Reading a minibinder interface on an MmcQ/YjbR family protein

The target, a DNA-binding protein of the MmcQ/YjbR family from Actinomycetes: MTPEEVRDHALGKPGAHPDEPWEGDHVAKVVEKIFVFGLGGDSVGVKCGANRAEADEWLHQYPDDATVMAYTGRNGWNTLRIGGAIPDGEILEAIDTSYDLIVSKLPKSKRPS

The starting design, a 76-residue minibinder: QIPPKNYKETVKQIVKEAANELDHDEKDYLHSIEGDYVILRTKDGKKRAKIRIEGKTYEELKRAVMKVDFKFEKVQ

Predicted structure:
Amino acid sequence: MTPEEVRDHALGKPGAHPDEPWEGDHVAKVVEKIFVFGLGGDSVGVKCGANRAEADEWLHQYPDDATVMAYTGRNGWNTLRIGGAIPDGEILEAIDTSYDLIVSKLPKSKRPS
Amino acid sequence: QIPPKNYKETVKQIVKEAANELDHDEKDYLHSIEGDYVILRTKDGKKRAKIRIEGKTYEELKRAVMKVDFKFEKVQ
Repeated sequence: MTPEEVRDHALGKPGAHPDEPWEGDHVAKVVEKIFVFGLGGDSVGVKCGANRAEADEWLHQYPDDATVMAYTGRNGWNTLRIGGAIPDGEILEAIDTSYDLIVSKLPKSKRPS
Repeated sequence: QIPPKNYKETVKQIVKEAANELDHDEKDYLHSIEGDYVILRTKDGKKRAKIRIEGKTYEELKRAVMKVDFKFEKVQ
């Protein structure tokens, strides 16, 4: 699965839209909140759990392709390599999980229907 | 461009918005104003960044704050 197909999946989520907060760094957002970093790249940053302990399961299963995201890691964010040992479907599921976790932090009135 | 009289209020709001966008807790970092600069620091005092306010729009300053806040995260 290509980085572009992964990007298209993320941007297909309800209310999702792209942003480039820093030159060359593309993200997917819902309302004001980021739910995917590294959009269109060979790896994506996603929230894999509500906390670091939940997200660490990925590091155990995929030690060469999942790492603690250097930026938001303690809040359950991992970097997942596309096209490695992680099945494509699990990359897409990780994006969906990140989206759901971030949406759950929005006030109900702001959540996409 | 942010007027100097508005620096304190604007920086306070920008820090809140930056943390919200990045899934960070705004209380993890300290900020202060020194002349035309915002100073960001980690609570342990080990990391510090200095961002020029002068000449930036609100959005430009917020993205600069987000970039610094983003880079300060330590892997646990």

The site combines exposed aromatic side chains, including the target's W22, F37 and Y71, with charged ones such as D19, K29, K47, R74 and K105. The binder meets it with the end of its first helix (N20, E21, L22), the following loop (D23, H24, D28) and one face of its second helix, from R63 to E73. All structures and binding effects here are model predictions, and experiments might show something different. Every mutation is made in the binder, and each variant is compared with the working design, the best one so far.

1. What does D23S/E73F do, changing the loop and the second helix together? Result: predicted binding is much weaker. D23 forms salt bridges with the target's K47 and K105 and hydrogen bonds with N75 and W77. Serine gives these up, touching W77 and bonding to the target's I34 backbone. F73 still lies against the target's Y71 but cannot pair with R74. Lost charge pairing is a likely cause, though either mutation could be responsible.

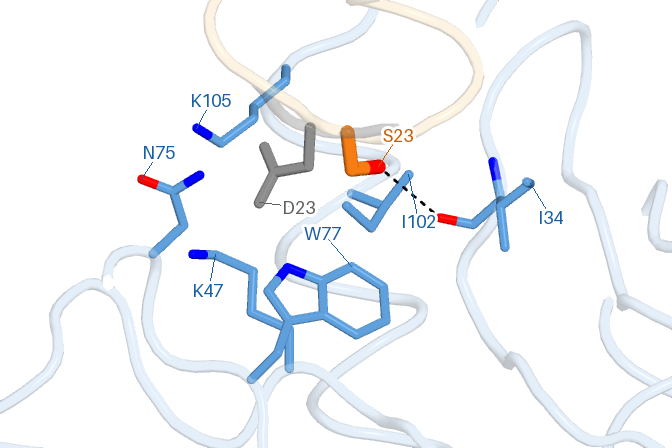
D23S, with the old side chain gray, the new one orange and target residues including K47, W77 and K105 blue. Here and below, any dashes link polar atoms that lie close in one sampled model; the text follows the consensus of the predictions, so the two can differ.

2. How does E21S/H24L fare? Result: the modelled interface deteriorates sharply. Serine keeps the backbone hydrogen bond to the target's I34 but loses the salt bridge to K29. Leucine touches the target's T72, as histidine does. The binder also shifts, parting its D28 from the target's R74 and its F70 from F37 and M69.

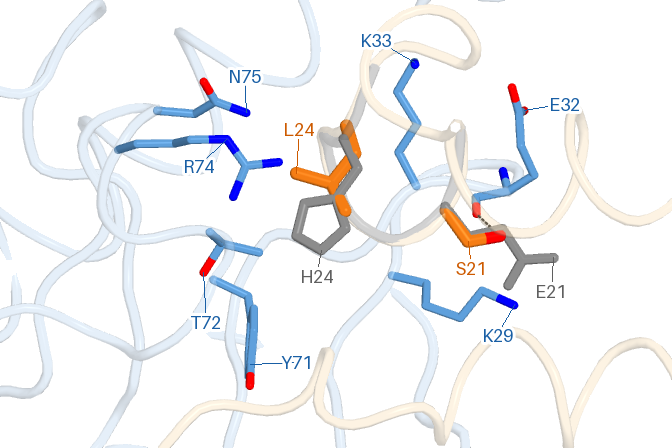
E21S/H24L near the target's K29, E32 and T72.

3. What about L22F, a larger hydrophobic residue at the end of the first helix? Result: predicted binding falls steeply. L22 rests against the target's F37, whereas the phenylalanine variant cannot be placed reliably on the target. The space probably suits a branched side chain better than a rigid ring.

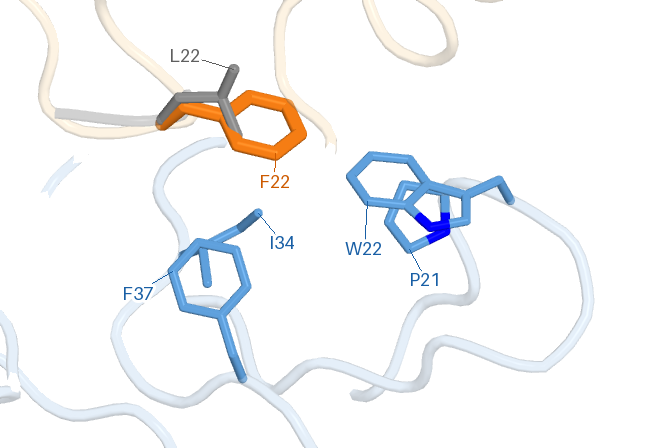
L22F beside the target's W22, I34 and F37.

4. Does I33V/E34D, shortening neighbouring side chains in the first strand, make a difference? Result: predicted binding is stronger, and this variant becomes the working design. Neither position holds a lasting contact with the target, before or after. Farther off, the binder's V75 gains a backbone hydrogen bond with the target's A70. Any benefit seems indirect and cannot be assigned to one mutation.

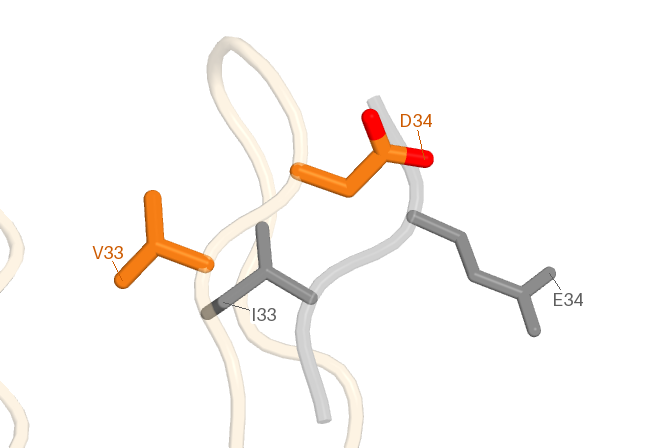
I33V/E34D, with no target residue close enough to draw.

5. What follows from H24L/S32E, in the loop and the first strand? Result: the modelled interface is far poorer. In the working design H24 only grazes the target's N75, while leucine settles against T72. Binder position 32 stays out of steady contact, and the bond from the binder's V75 to the target's A70 disappears. These small changes do not readily explain so large a loss.

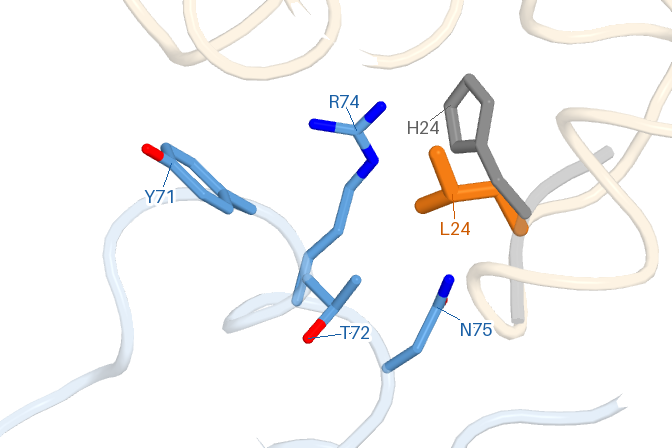
H24L near the target's T72, R74 and N75.

6. How does N20D, turning an amide into an acid in the first helix, compare? Result: predicted binding is essentially unchanged, and the working design stays. N20 hydrogen-bonds to the target's E32 and K33, while aspartate merely brushes K33. The binder's E21 gains packing against the target's K29 and I34, which may offset the loss.

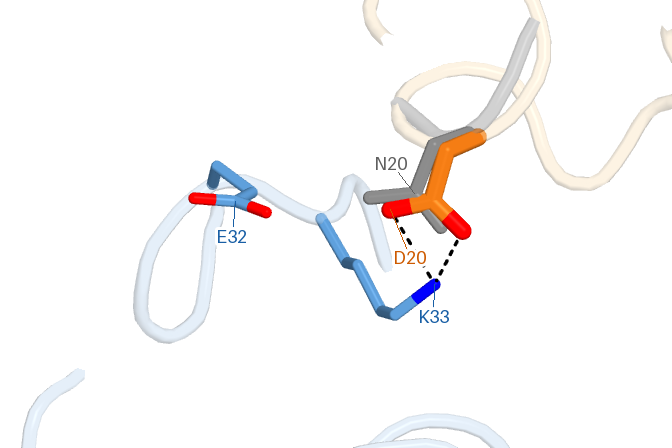
N20D beside the target's E32 and K33.

7. What does E21S/H24L do now that I33V/E34D is in place? Result: predicted binding is again much weaker. S21 bonds to the target's backbone at E32 and I34 but has no charge for K29, and L24 only skims R74 and N75. The binder moves, pulling its F70 off the target's W22 and Y71 and its E73 away from R74.

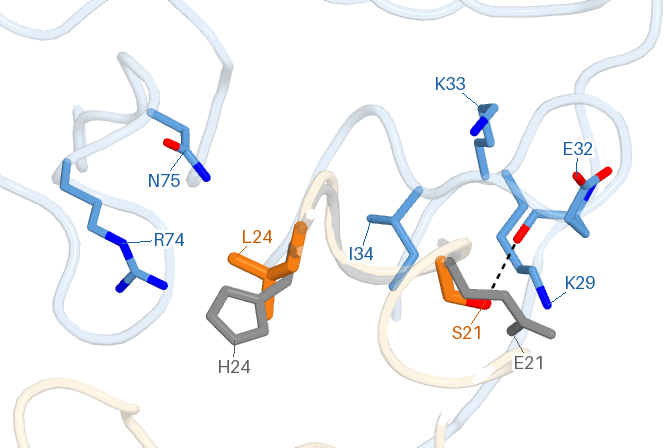
E21S/H24L with the target's K29, E32, R74 and N75.

8. And H24L on its own? Result: the modelled interface deteriorates severely, so this mutation suffices for a large loss. Leucine lies against the target's T72, while the binder's R63, E73 and V75 lose their links to the target's E20, R74 and A70, respectively. Histidine's polar ring may help seat the binder in a way its light touch on the target's N75 does not reveal.

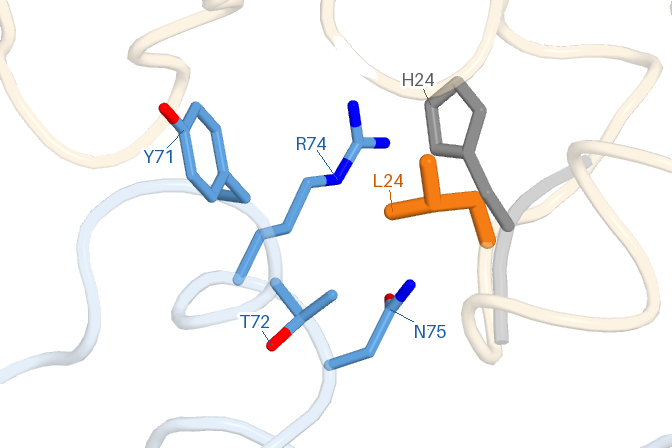
H24L near the target's Y71, T72 and N75.

9. What happens with M66F/F70K, which moves an aromatic ring one turn along the second helix? Result: predicted binding drops a long way. F66 adds contact with the target's P21 and a backbone hydrogen bond to W22. K70 keeps touching W22 and pairs with the target's D25, but leaves Y71. Meanwhile the binder's R63 loses the target's D19 and W22, and its K67 slips off W22. The new contacts apparently cannot replace the original arrangement.

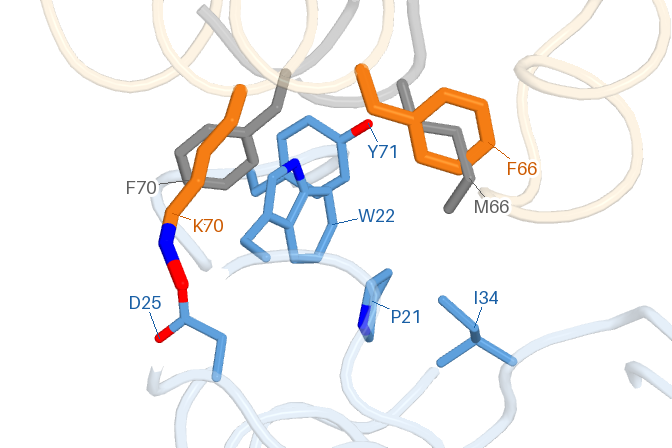
M66F/F70K around the target's P21, W22, D25 and Y71.

10. How does the loop respond to D23R/H24N? Result: the modelled interface deteriorates greatly. No dependable bound arrangement emerges, so there are no new contacts to read. Arginine would bring positive charge to where aspartate pairs with the target's K47 and K105. Repulsion is plausible, although the binder's H24 is replaced too.

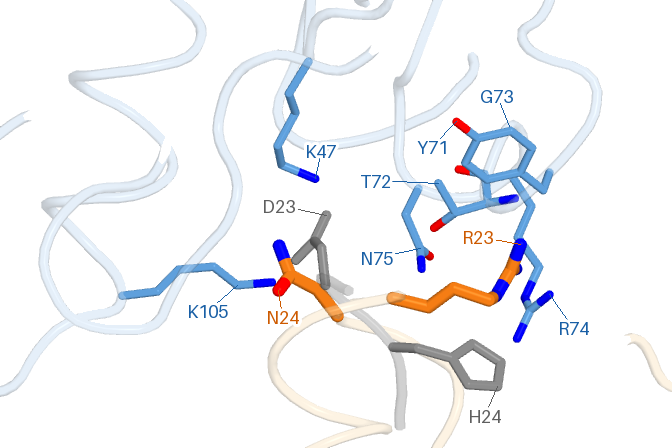
D23R/H24N laid onto the earlier design's pose, near the target's K47, N75 and K105.

11. What is the effect of R63E/K67M in the second helix? Result: predicted binding is far weaker, and the binder's position becomes uncertain. R63 pairs with the target's D19, bonds to the E20 backbone and lies against P21, while K67 leans on W22. Glutamate would face the acidic D19 with a like charge, a reasonable suspect, though K67M may contribute.

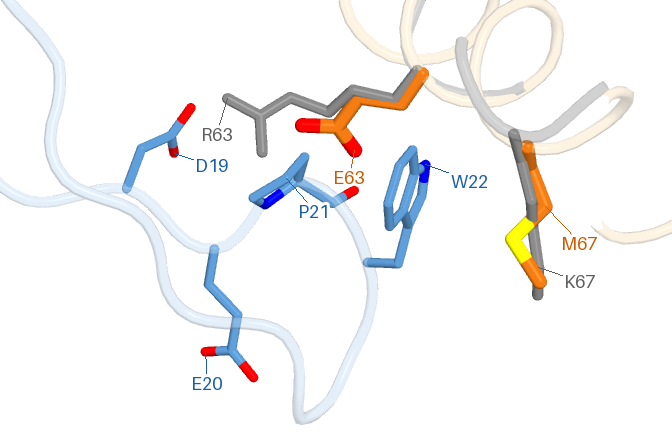
R63E/K67M laid onto the earlier design's pose, beside the target's D19, E20, P21 and W22.

12. What comes of M66G, which removes a side chain from the same helix? Result: the modelled interface suffers badly, with no reliable placement of the binder. Methionine covers part of the target's W22. Glycine offers nothing to pack against that ring and tends to destabilize helices, so both packing and folding may be affected.

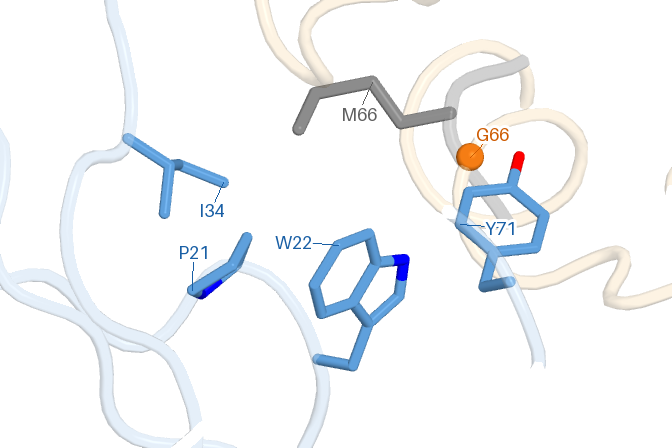
M66G near the target's P21 and W22.

13. How does D23L, a swap for a hydrophobic residue of similar size, turn out? Result: predicted binding is much weaker, and no trustworthy complex is found. Leucine could in principle pack against the target's W77 and I102, but its side chain cannot accept hydrogen bonds or balance K47 and K105. This single mutation suggests that filling the space is not enough.

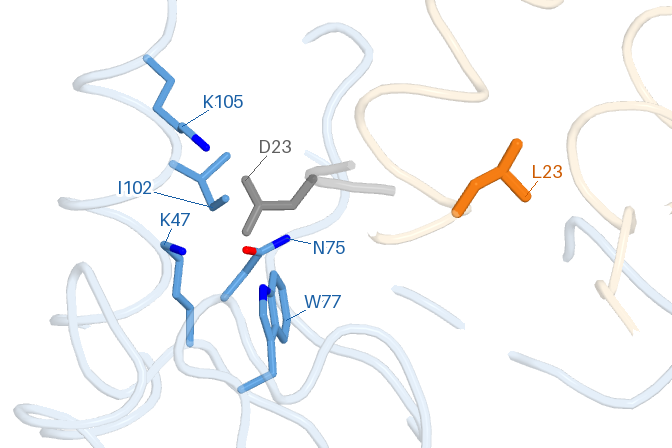
D23L laid onto the earlier design's pose, among the target's K47, W77, I102 and K105.

14. Does K5M, early in the first helix, change anything? Result: the modelled interface improves, and K5M joins I33V/E34D in the working design. Neither lysine nor methionine makes steady contact with the target here, so direct contacts do not explain the gain.

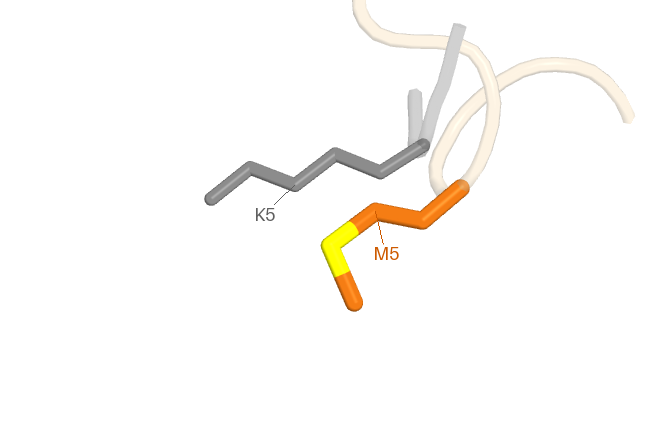
K5M, with no target residue near enough to be shown.

15. How does N20D behave alongside K5M? Result: this time predicted binding is weaker. Asparagine's hydrogen bonds to the target's E32 and K33 give way to a backbone bond with K33, and the binder's H24 and K74 lose their packing on the target's T72 and Y71. An amide may suit the acidic E32 better, but the neutral outcome in variant 6 suggests the preference depends on context.

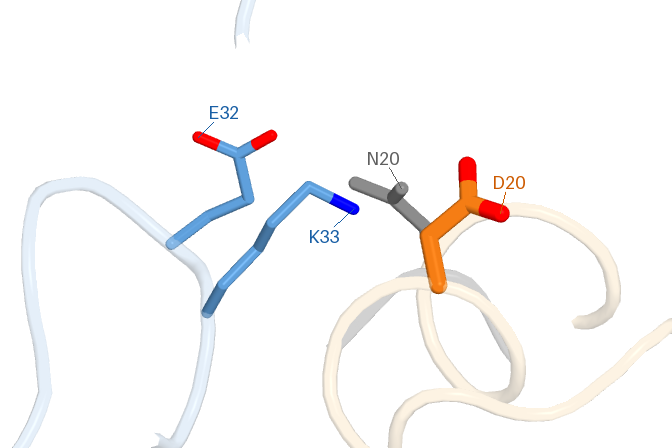
N20D next to the target's E32 and K33.

16. What about E21S/V75S, placing serines in the first helix and near the binder's C-terminus? Result: predicted binding is probably weaker, though this is uncertain. S21 again lacks the salt bridge to the target's K29. V75 nestles against the target's V68, A70 and G73; serine trades that packing for a hydrogen bond to the M69 backbone and keeps the backbone bond to A70. The milder outcome hints that H24L drives much of the loss in variants 2 and 7.

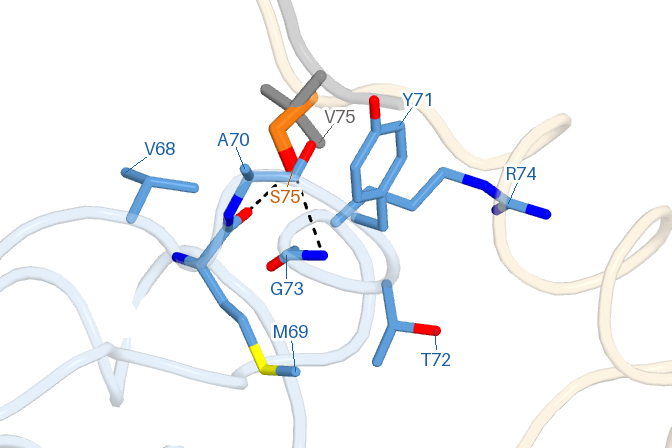
V75S beside the target's V68, M69, A70 and G73.

17. What does D23F, an aromatic residue in the loop, bring? Result: the modelled interface deteriorates drastically, leaving the binding position unresolved. The target's W77 is a conceivable partner for a ring, but phenylalanine is bulky and cannot pair with K47 or K105. Like serine, arginine and leucine, it lacks the negative charge this pocket appears to need.

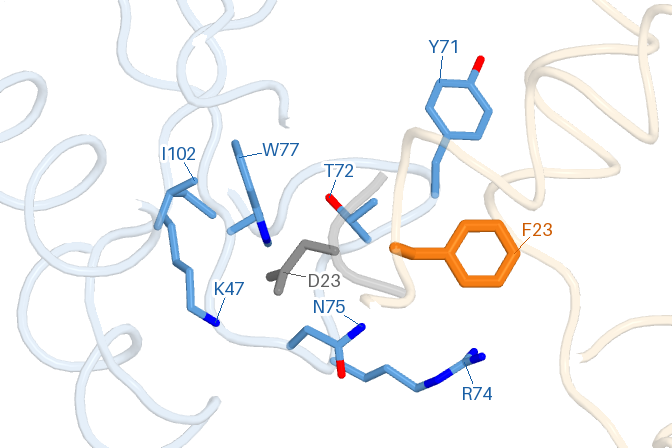
D23F near the target's K47, N75, W77 and I102.

18. Where does H24T/E73N, with smaller polar residues at both positions, lead? Result: predicted binding weakens. In the working design H24 now both packs against and hydrogen-bonds to the target's T72, whereas threonine touches Y71 instead. N73 also touches Y71 and replaces the salt bridge to the target's R74 with a hydrogen bond. The binder's K71 and K74 lose contact with Y71. Either mutation could account for the decline.

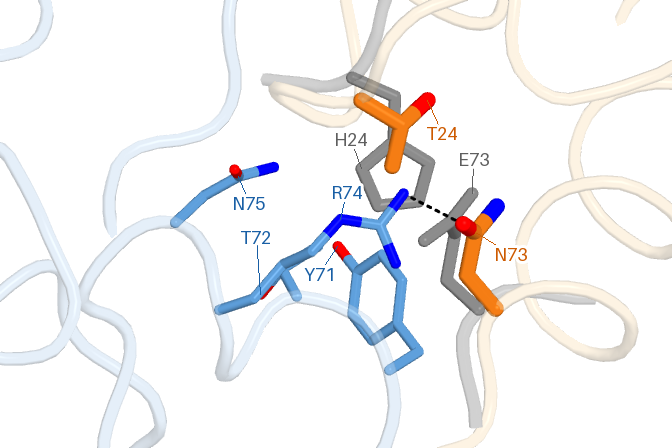
H24T/E73N with the target's Y71, T72 and R74.

19. How does N20D/K71Q, with a mutation in each helix, perform? Result: the modelled interface deteriorates. D20 again bonds to the target's K33 through the backbone, and Q71 loses the lysine's packing against the target's Y71. The binder's E21 sits near the like-charged E32 of the target, and its V75 lifts off V68 and G73. Since N20D alone is already unfavorable in this design, the cost of K71Q is unclear.

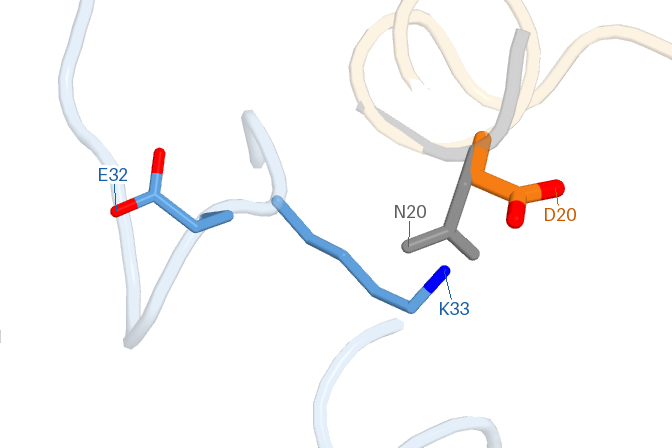
N20D with the target's E32 and K33.

The best design overall is variant 14, which carries K5M/I33V/E34D: QIPPMNYKETVKQIVKEAANELDHDEKDYLHSVDGDYVILRTKDGKKRAKIRIEGKTYEELKRAVMKVDFKFEKVQ

Its modelled interface is confidently placed and its predicted binding is much stronger than at the start, although none of the retained mutations makes steady contact with the target.

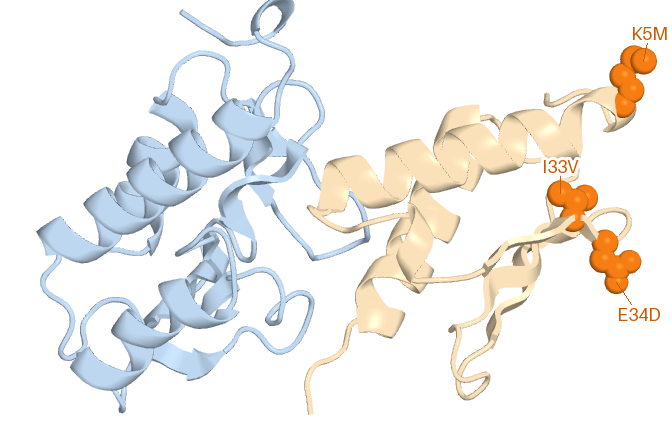
The final complex, with the target pale blue, the binder pale orange and side chains that differ from the start as orange spheres.

What does this target want from a binder? The predictions favor aspartate at binder position 23, facing the target's K47, K105 and W77, with histidine at 24 beside T72 and the moderately sized leucine at 22 against F37. Around the target's W22 and Y71, they favor the hydrophobic M66 and F70, flanked by K67 and K71. Complementary charges complete the interface: the binder's R63 for the target's D19, E21 for K29, and D28 and E73 for R74. N20 supplies an amide for the target's E32 and K33, and V75 adds packing and a backbone bond at A70. The evidence is clearest at binder positions 22, 23, 24 and 66, where single mutations cause large predicted losses; most other preferences rest on paired mutations or contacts alone.

The predictions argue against removing the negative charge at binder position 23, and against phenylalanine at 22, leucine at 24 or glycine at 66. Less firmly, they discourage an acid at 20 or 63 and lysine at 70. They favor keeping these contact residues and exploring positions away from the interface.